Biochemist: The target is a Flavobacterium DUF3887 domain-containing protein, possibly just one domain: MKKVLLLWFLLVGFNMAFAQNQMQKNAIENFTIQYNNNDFDKIYESFSPKMQSAYSKKYYFSFFATVKKSRGSLLSVQLVDYSEKAQKSRAQYTGHFEYGSAIIRITMNAQNQIIGIYIKKENLL

The starting binder is a nanobody: QVQLVESGGGLVQAGGSLRLSCAASGFAIRDYATYWYRQAPGKEREWVAAIRPDDGYTRYADSVKGRFTISRDNAKNTVYLQMNSLKPEDTAVYYCNVLRLKEGLEPEEYWGQGTQVTVSA

Modelled complex:
């Protein structure tokens, strides 16, 4: 009982907010469609004003074009971690791309805007 | 080690000018988008100006357009806010903030401690 409860608390405590909110579910669904269709303008429009202002639109388009060239289309995603803190949410996925798997992590504010996207080839990073 | 320090605040009469400095140490400010924010007593922090690292494009809040100018000196590792035609409504603590999107668009962000600007009628 004590060891089972400890394991349960470690898993639950590490991922206190197990249920992924609808904003994050919509975000990964929209990202998958937009990324696969090279609709990088739509991805950009989902960013917070601060994230949009950090770099030129050309910079962001070049980033996604480079990811698309190296990884291909995104075929499926698997949620591996989810958390909420201080009115922000973070969802991490294993992304199964045409040319291999990568980590996708989307951070969102409470205004349904993306404030960070992480895509990297390395393992759990 | 990593620091972002504002300076140049003070008391000034309406119609006067001040230049705020945001000096970076421990990192190269040219790699970061730089923002100026301000917070007046009893109000929410509001954005004032920004300058982008890649093309140097500047943006301003409507309330300061034509009066304030943001600029960057990469050699001094410093961003400036030149404030002209100051009004009592510009009275606030001014904060410098920098943001870079690292590998994979992951945010790396630092804030300064703020510098007080007081504009007397």
């Amino acid at each position: 009982m004590k060891k089972v409860l400890l394991l349960w608390f470690l898993l639950v405590g590490f991922n206190m907010a197990f249920a992924q909110n609808q904003m994050q579910k919509n975000a990964i669904e929209n990202f998958t469609i937009q990324y696969n269709n090279n609709d990088f303008d739509k991805i950009y429009e989902s960013f917070s004003p601060k994230m949009q202002s950090a770099y030129s639109k050309k910079y962001y388009f070049s980033f996604f074009a480079t990811v698309k060239k190296s990884r291909g289309s995104l075929l499926s995603v698997q949620l591996v971690d989810y958390s909420e803190k201080a009115q922000k949410s973070r969802a991490q996925y294993t992304g199964h791309f045409e040319y291999g798997s990568a980590i996708i992590r989307i951070t969102m504010n409470a205004q349904n805007q993306i404030i960070g996207i992480y895509i990297k080839k390395e393992n759990l990073l | 080690q990593v620091q972002l320090v504002e300076s140049g605040g003070g008391l000034v009469q309406a119609g006067g000018s001040l230049r705020l400095s945001c000096a970076a140490s421990g990192f190269a400010i040219r790699d970061y988008a730089t923002y100026w924010y301000r917070q007046a007593p009893g109000k929410e922090r509001e954005w004032v100006a920004a300058i982008r690292p890649d093309d140097g494009y500047t943006r301003y809040a409507d309330s300061v357009k034509g009066r304030f100018t943001i600029s960057r000196d990469n050699a001094k590792n410093t961003v400036y806010l030149q404030m002209n035609s100051l009004k009592p409504e510009d009275t606030a603590v001014y904060y410098c903030n920098v943001l870079r999107l690292k590998e994979g668009l992951e945010p790396e962000e630092y804030w300064g401690q703020g510098t007080q600007v007081t504009v007397s009628a």

What is the site like?

Structural biologist: Numbering sequentially along each chain, it includes a largely helical stretch from target K50 to F64 and a strand from I115 to K120. Every structure and change in binding here is computed, not measured.

Biochemist: What is the verdict on E103→D with E106→V, in the binder's CDR3?

Structural biologist: Beneficial, by prediction. The glutamates' salt bridges to target K120 and R105 disappear, while both new residues rest against target Y118 and binder L99 reaches target A54. Those bridges seem dispensable here, though neither swap can be credited alone. This mutant becomes the template for further swaps.

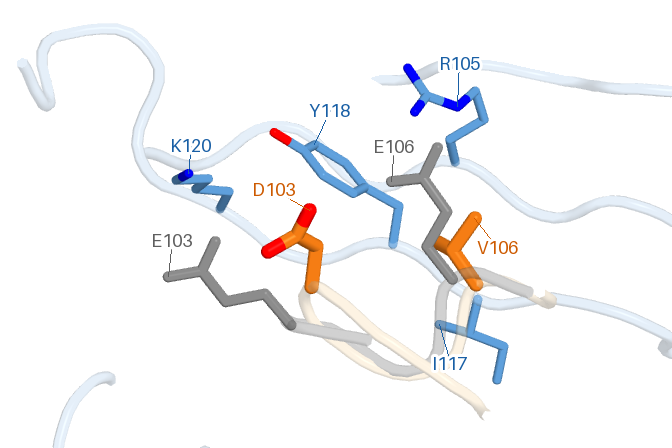
E103→D and E106→V, with old side chains gray, new ones orange, and target R105, I117, Y118 and K120 blue. Dashes in these pictures mark polar contacts in a single prediction; some don't hold up in repeat predictions, and the text doesn't count them.

Biochemist: Could D54→P in CDR2, with V106→I, weaken the interaction?

Structural biologist: Yes, it likely weakens it greatly. The mutant cannot be placed reliably on the target. Proline cannot reproduce binder D54's hydrogen bonds to target S56, which may matter more than enlarging the valine beside target Y118.

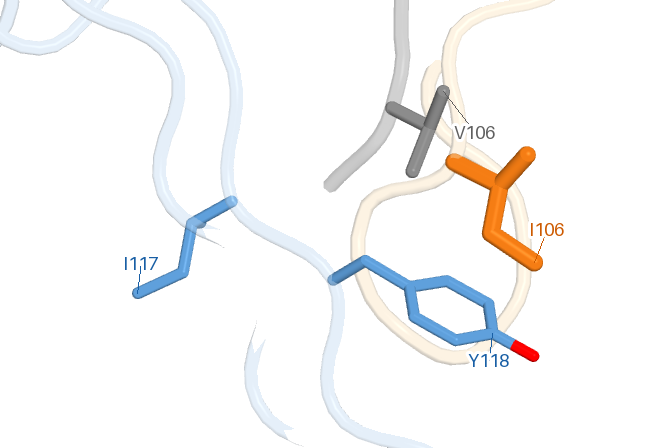
V106→I beside target I117 and Y118.

Biochemist: Does Y35→H in CDR1, with L105→R in CDR3, outperform the template?

Structural biologist: No, it is predicted to fall far short, and no convincing complex emerges. Binder L105 normally nestles among target M51, Y60, F63, F64 and I117, a greasy patch presumably hostile to arginine. Histidine may also disturb contacts with target K50 and S53.

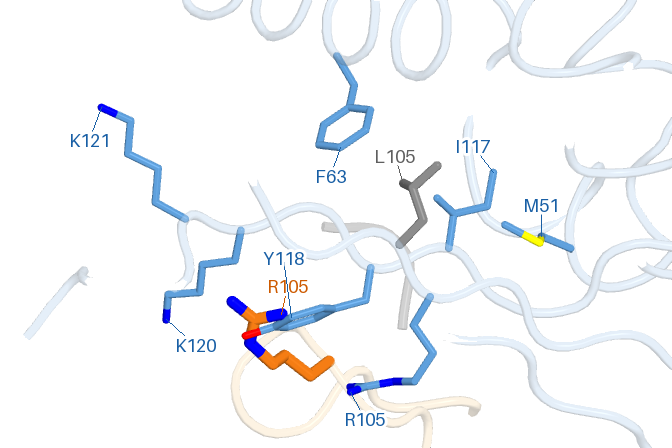
L105→R laid onto the template's pose, near target M51, F63 and I117.

Biochemist: Your verdict on R59→T in CDR2 with R100→I in CDR3?

Structural biologist: Detrimental, in the model. Binder R59 touches and hydrogen-bonds to target S53, whereas neither replacement holds a lasting contact. Since binder R100 only grazes target Y55, losing R59's reach is the likelier cause.

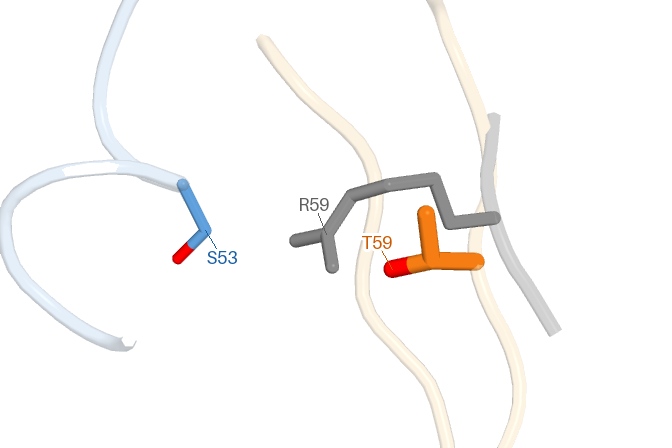
R59→T beside target S53.

Biochemist: Could Y35→F with V106→E weaken binding?

Structural biologist: Unlikely; the pair is expected to strengthen it. Without its hydroxyl, binder residue 35 loses hydrogen bonds to target K50 and S53, but lies against both and A54. The restored E106 regains its salt bridge to target R105 and bonds to target Y118's backbone. Either swap could be responsible, and both enter the template.

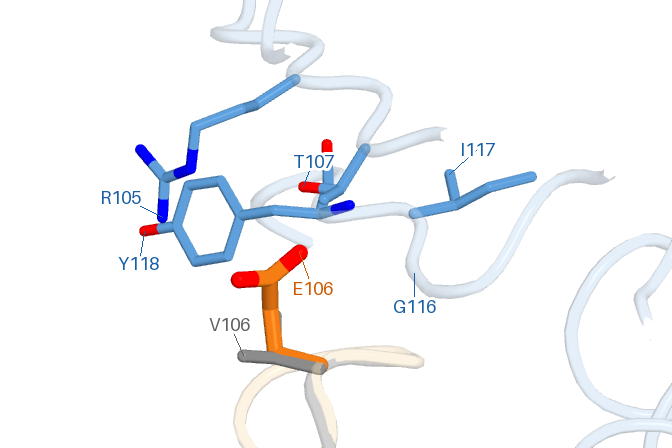
V106→E among target R105, I117 and Y118.

Biochemist: Is it fair to say G104→P, in CDR3, beats the template?

Structural biologist: No, modelled binding is far worse. Glycine only skims the target, while proline presses against target F63, Y118 and I119. However, binder D103 loses target Y118, and binder D31 and D54 lose target Y55. The loop may need glycine's flexibility or small size.

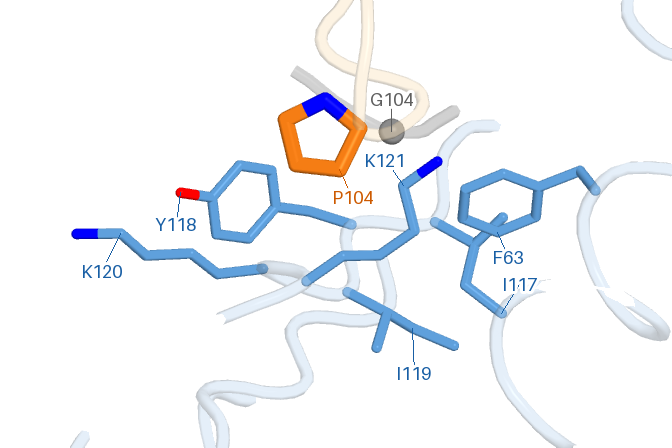
G104→P near target F63, Y118 and I119.

Biochemist: And the verdict on P53→A, in CDR2?

Structural biologist: Predicted to be beneficial, so it joins the template. Alanine keeps the contact with target Y55 and adds a backbone hydrogen bond to target A54, plausibly through the amide hydrogen that proline lacks. Farther away, binder D103 gains a backbone bond with target I119.

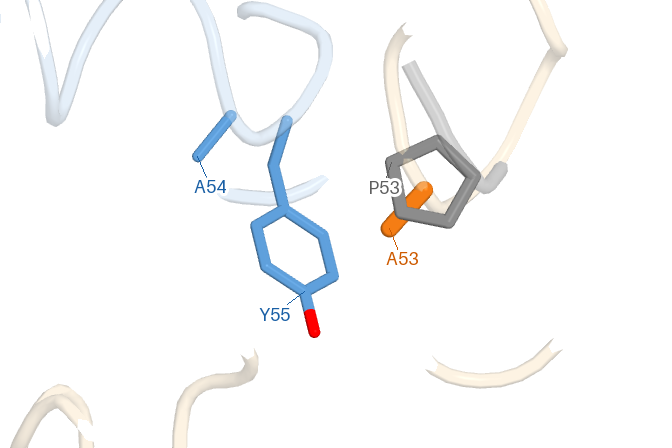
P53→A beside target A54 and Y55.

Biochemist: Might E109→D, in CDR3, weaken the interaction?

Structural biologist: Yes, that is the prediction. Both acids form a salt bridge with target K50, so the local contact doesn't explain it. Binder D103's bond to target I119 disappears, suggesting that the shorter side chain shifts the loop.

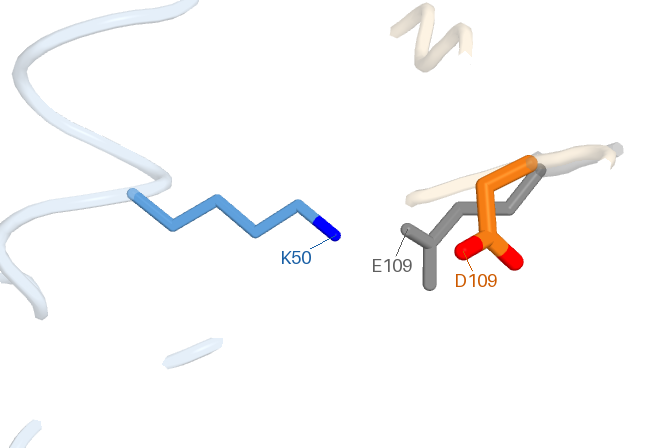
E109→D beside target K50.

Biochemist: Does E106→F improve on the template?

Structural biologist: No, it is expected to underperform. In this template, binder E106 holds just its hydrogen bond to target Y118's backbone, which phenylalanine trades for nonpolar contact. Valine also lacked that bond, yet appeared in an improved mutant, so bulk may contribute: binder L99 loses target K50, and binder D103 loses target I119.

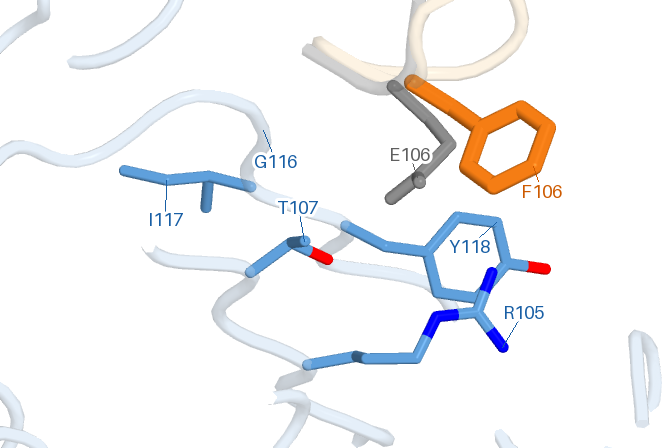
E106→F near target R105, I117 and Y118.

Biochemist: What is the verdict on D103→S with L105→Q?

Structural biologist: Strongly detrimental, as computed. Binder D103, which by now also bridges to target K120, gives way to a serine that leaves the strand for target F63. Glutamine loses leucine's hydrophobic contacts and backbone bond to target I117, merely brushing Y118. A polar amide probably suits that patch poorly.

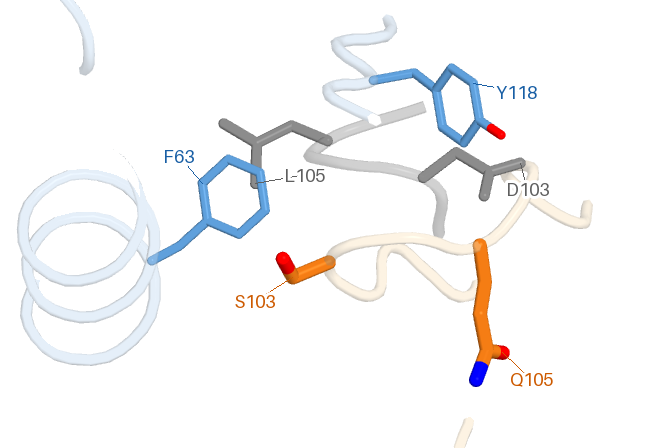
L105→Q and D103→S near target F63 and Y118, with the old binder laid onto the new pose.

Biochemist: Could L101→T with L105→A, both in CDR3, weaken binding?

Structural biologist: Yes, a large drop is predicted. Binder L101 lies against target Y55 and Y60, whereas threonine hydrogen-bonds to Y60 instead. Alanine hardly reaches target I117 and Y118. The loop rearranges toward target Y59, perhaps because smaller side chains cannot fill the aromatic patch.

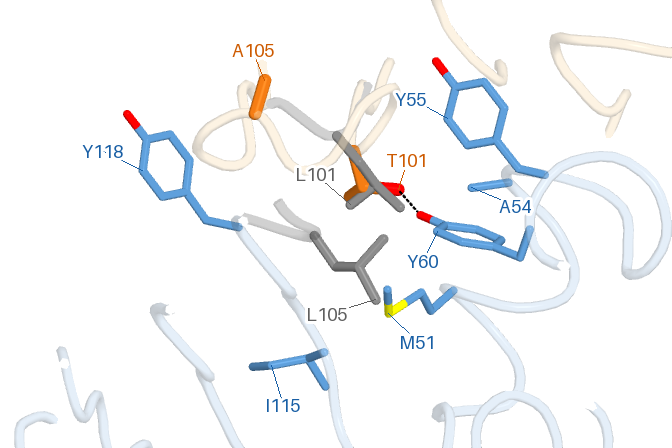
L105→A and L101→T near target Y55, Y60 and Y118, with the old binder laid onto the new pose.

Biochemist: Would R52→Q in CDR2, with R100→M, outperform the template?

Structural biologist: No, it fares far worse in the model. Binder R52 stretches along target S53 through S56. Glutamine bonds to target Y55's backbone but covers only Y55 and S56, and methionine finds no stable partner. Reduced coverage may be the cost, although both mutants that replace R100 lose ground.

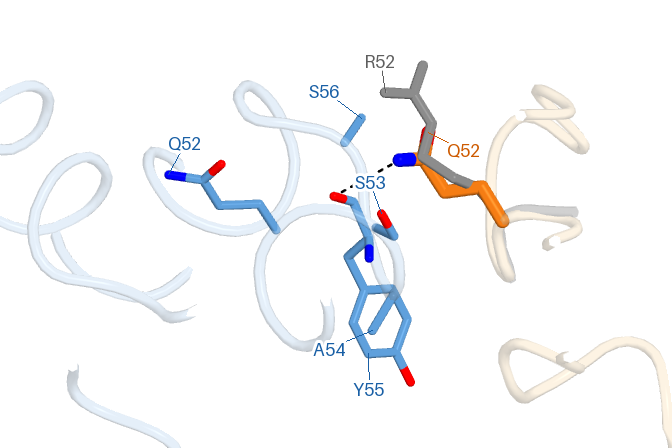
R52→Q along target S53, A54, Y55 and S56.

Biochemist: Your verdict on L99→F with E109→Y, in CDR3?

Structural biologist: Very detrimental, by prediction. Phenylalanine keeps leucine's contact with target K50 and adds A54, but tyrosine abandons the salt bridge to K50. Leaving that lysine without its countercharge is a plausible cause, though the swaps aren't separated.

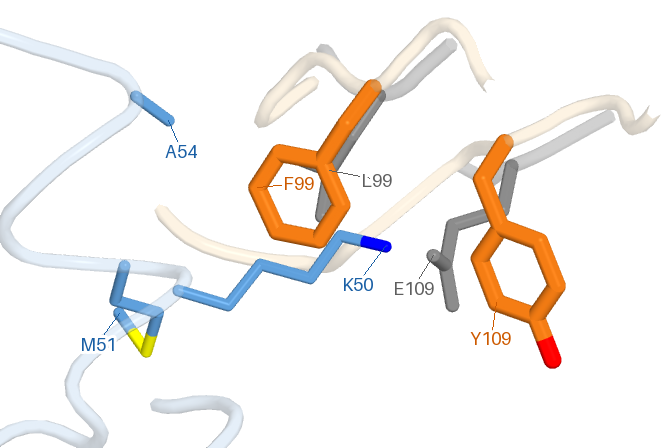
L99→F and E109→Y around target K50, M51 and A54.

Biochemist: Could A33→P in CDR1, with L105→T, weaken the interaction?

Structural biologist: Yes, it is expected to weaken it sharply. Proline retains target A54 and adds Y55. Threonine keeps most of leucine's partners and adds a hydrogen bond to target I117, but misses F64. Backbone bonds to target Y55 and I119 also vanish, so poorer filling or proline's rigidity could be responsible.

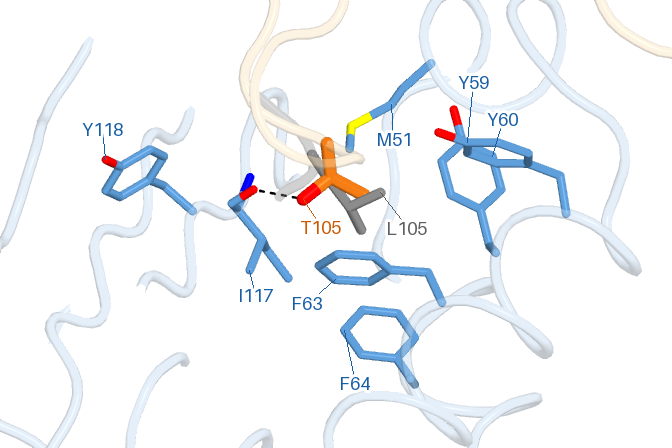
L105→T among target Y60, F63, F64 and I117.

Biochemist: Does L101→V alone beat the template?

Structural biologist: No, predicted binding is far weaker. Valine preserves the contacts with target Y55 but no longer reaches Y60, and binder D103 loses its bond to target I119. Being hydrophobic is apparently insufficient here without leucine's length.

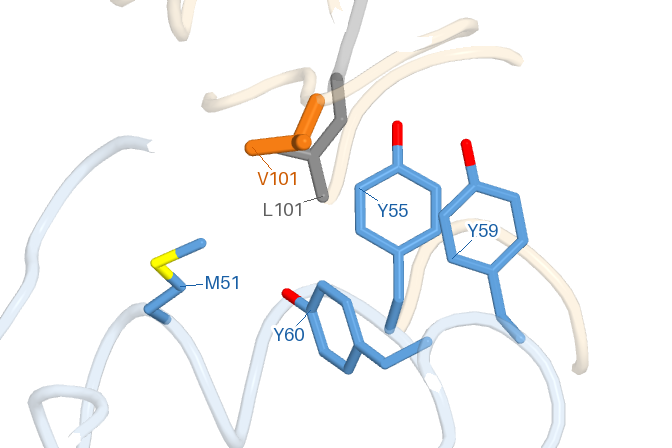
L101→V near target Y55 and Y60.

Biochemist: What is the verdict on A33→L with A53→G?

Structural biologist: Heavily detrimental in the prediction, which yields no trustworthy binding arrangement. In the template, both alanines sit against target A54. Leucine may crowd that close approach and glycine may loosen CDR2, but there are no new contacts to confirm either idea.

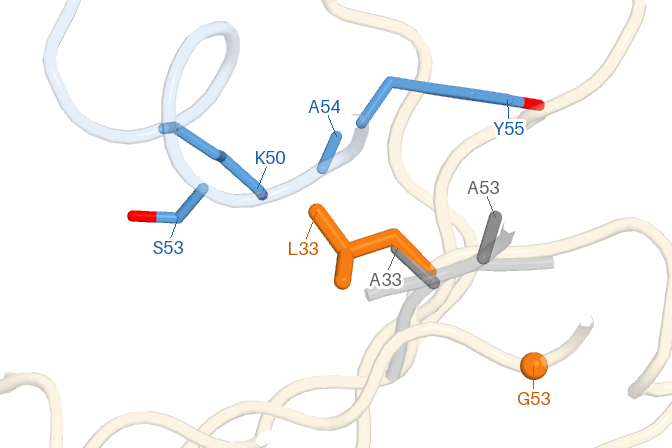
A33→L and A53→G laid onto the template's pose, near target A54 and Y55.

Biochemist: Might R52→W with G104→F weaken binding?

Structural biologist: Yes, severely, according to the model, which leaves the binder's placement uncertain. Binder R52 normally follows target S53 through S56, and G104 skims target F63, I117 and I119. Large rings may not fit in one or both places.

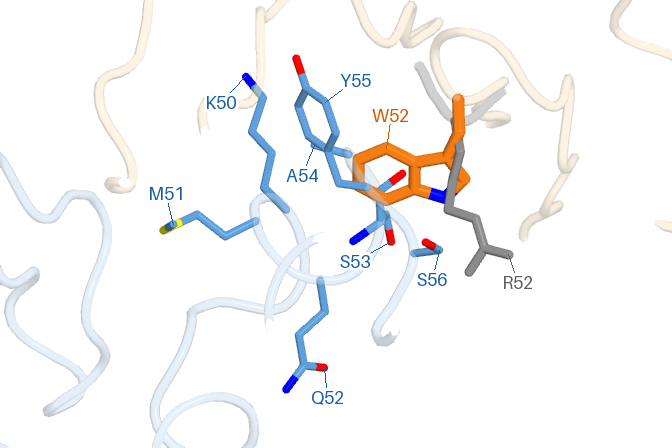
R52→W laid onto the template's pose, beside target S53, A54, Y55 and S56.

Biochemist: Which design comes out best overall?

Structural biologist: The template carrying Y35→F, P53→A and E103→D, with E106 restored. Its modelled interface is confident, and it is predicted to bind far better than the start: QVQLVESGGGLVQAGGSLRLSCAASGFAIRDYATFWYRQAPGKEREWVAAIRADDGYTRYADSVKGRFTISRDNAKNTVYLQMNSLKPEDTAVYYCNVLRLKDGLEPEEYWGQGTQVTVSA

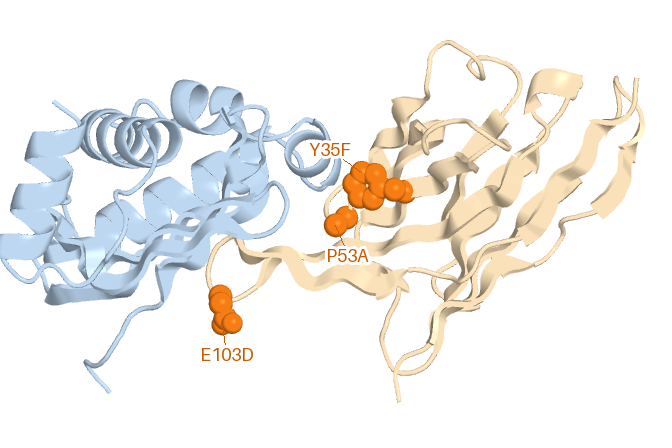
The final complex, with the target pale blue, the binder pale orange, and side chains that differ from the start as orange spheres.

Biochemist: So what does this target want from a binder?

Structural biologist: The predictions favor leucines at binder 101 and 105, reaching the patch formed by target Y55, Y60, F63, F64 and I117. They favor binder D103, G104 and E106 along the target's strand, with backbone bonds to target I117 and I119 intact. Around target K50, they favor binder F35, N97, L99 and the longer acid, E109. Along target S53 to S56, they favor small alanines at binder 33 and 53, a long R52 and a hydrogen-bonding D54.

Single swaps argue against shortening binder 101 or 109, proline at 104 and phenylalanine at 106. Paired swaps suggest, less directly, avoiding small or polar residues at 105, bulk at 33, and the loss of R52, D54 or R59.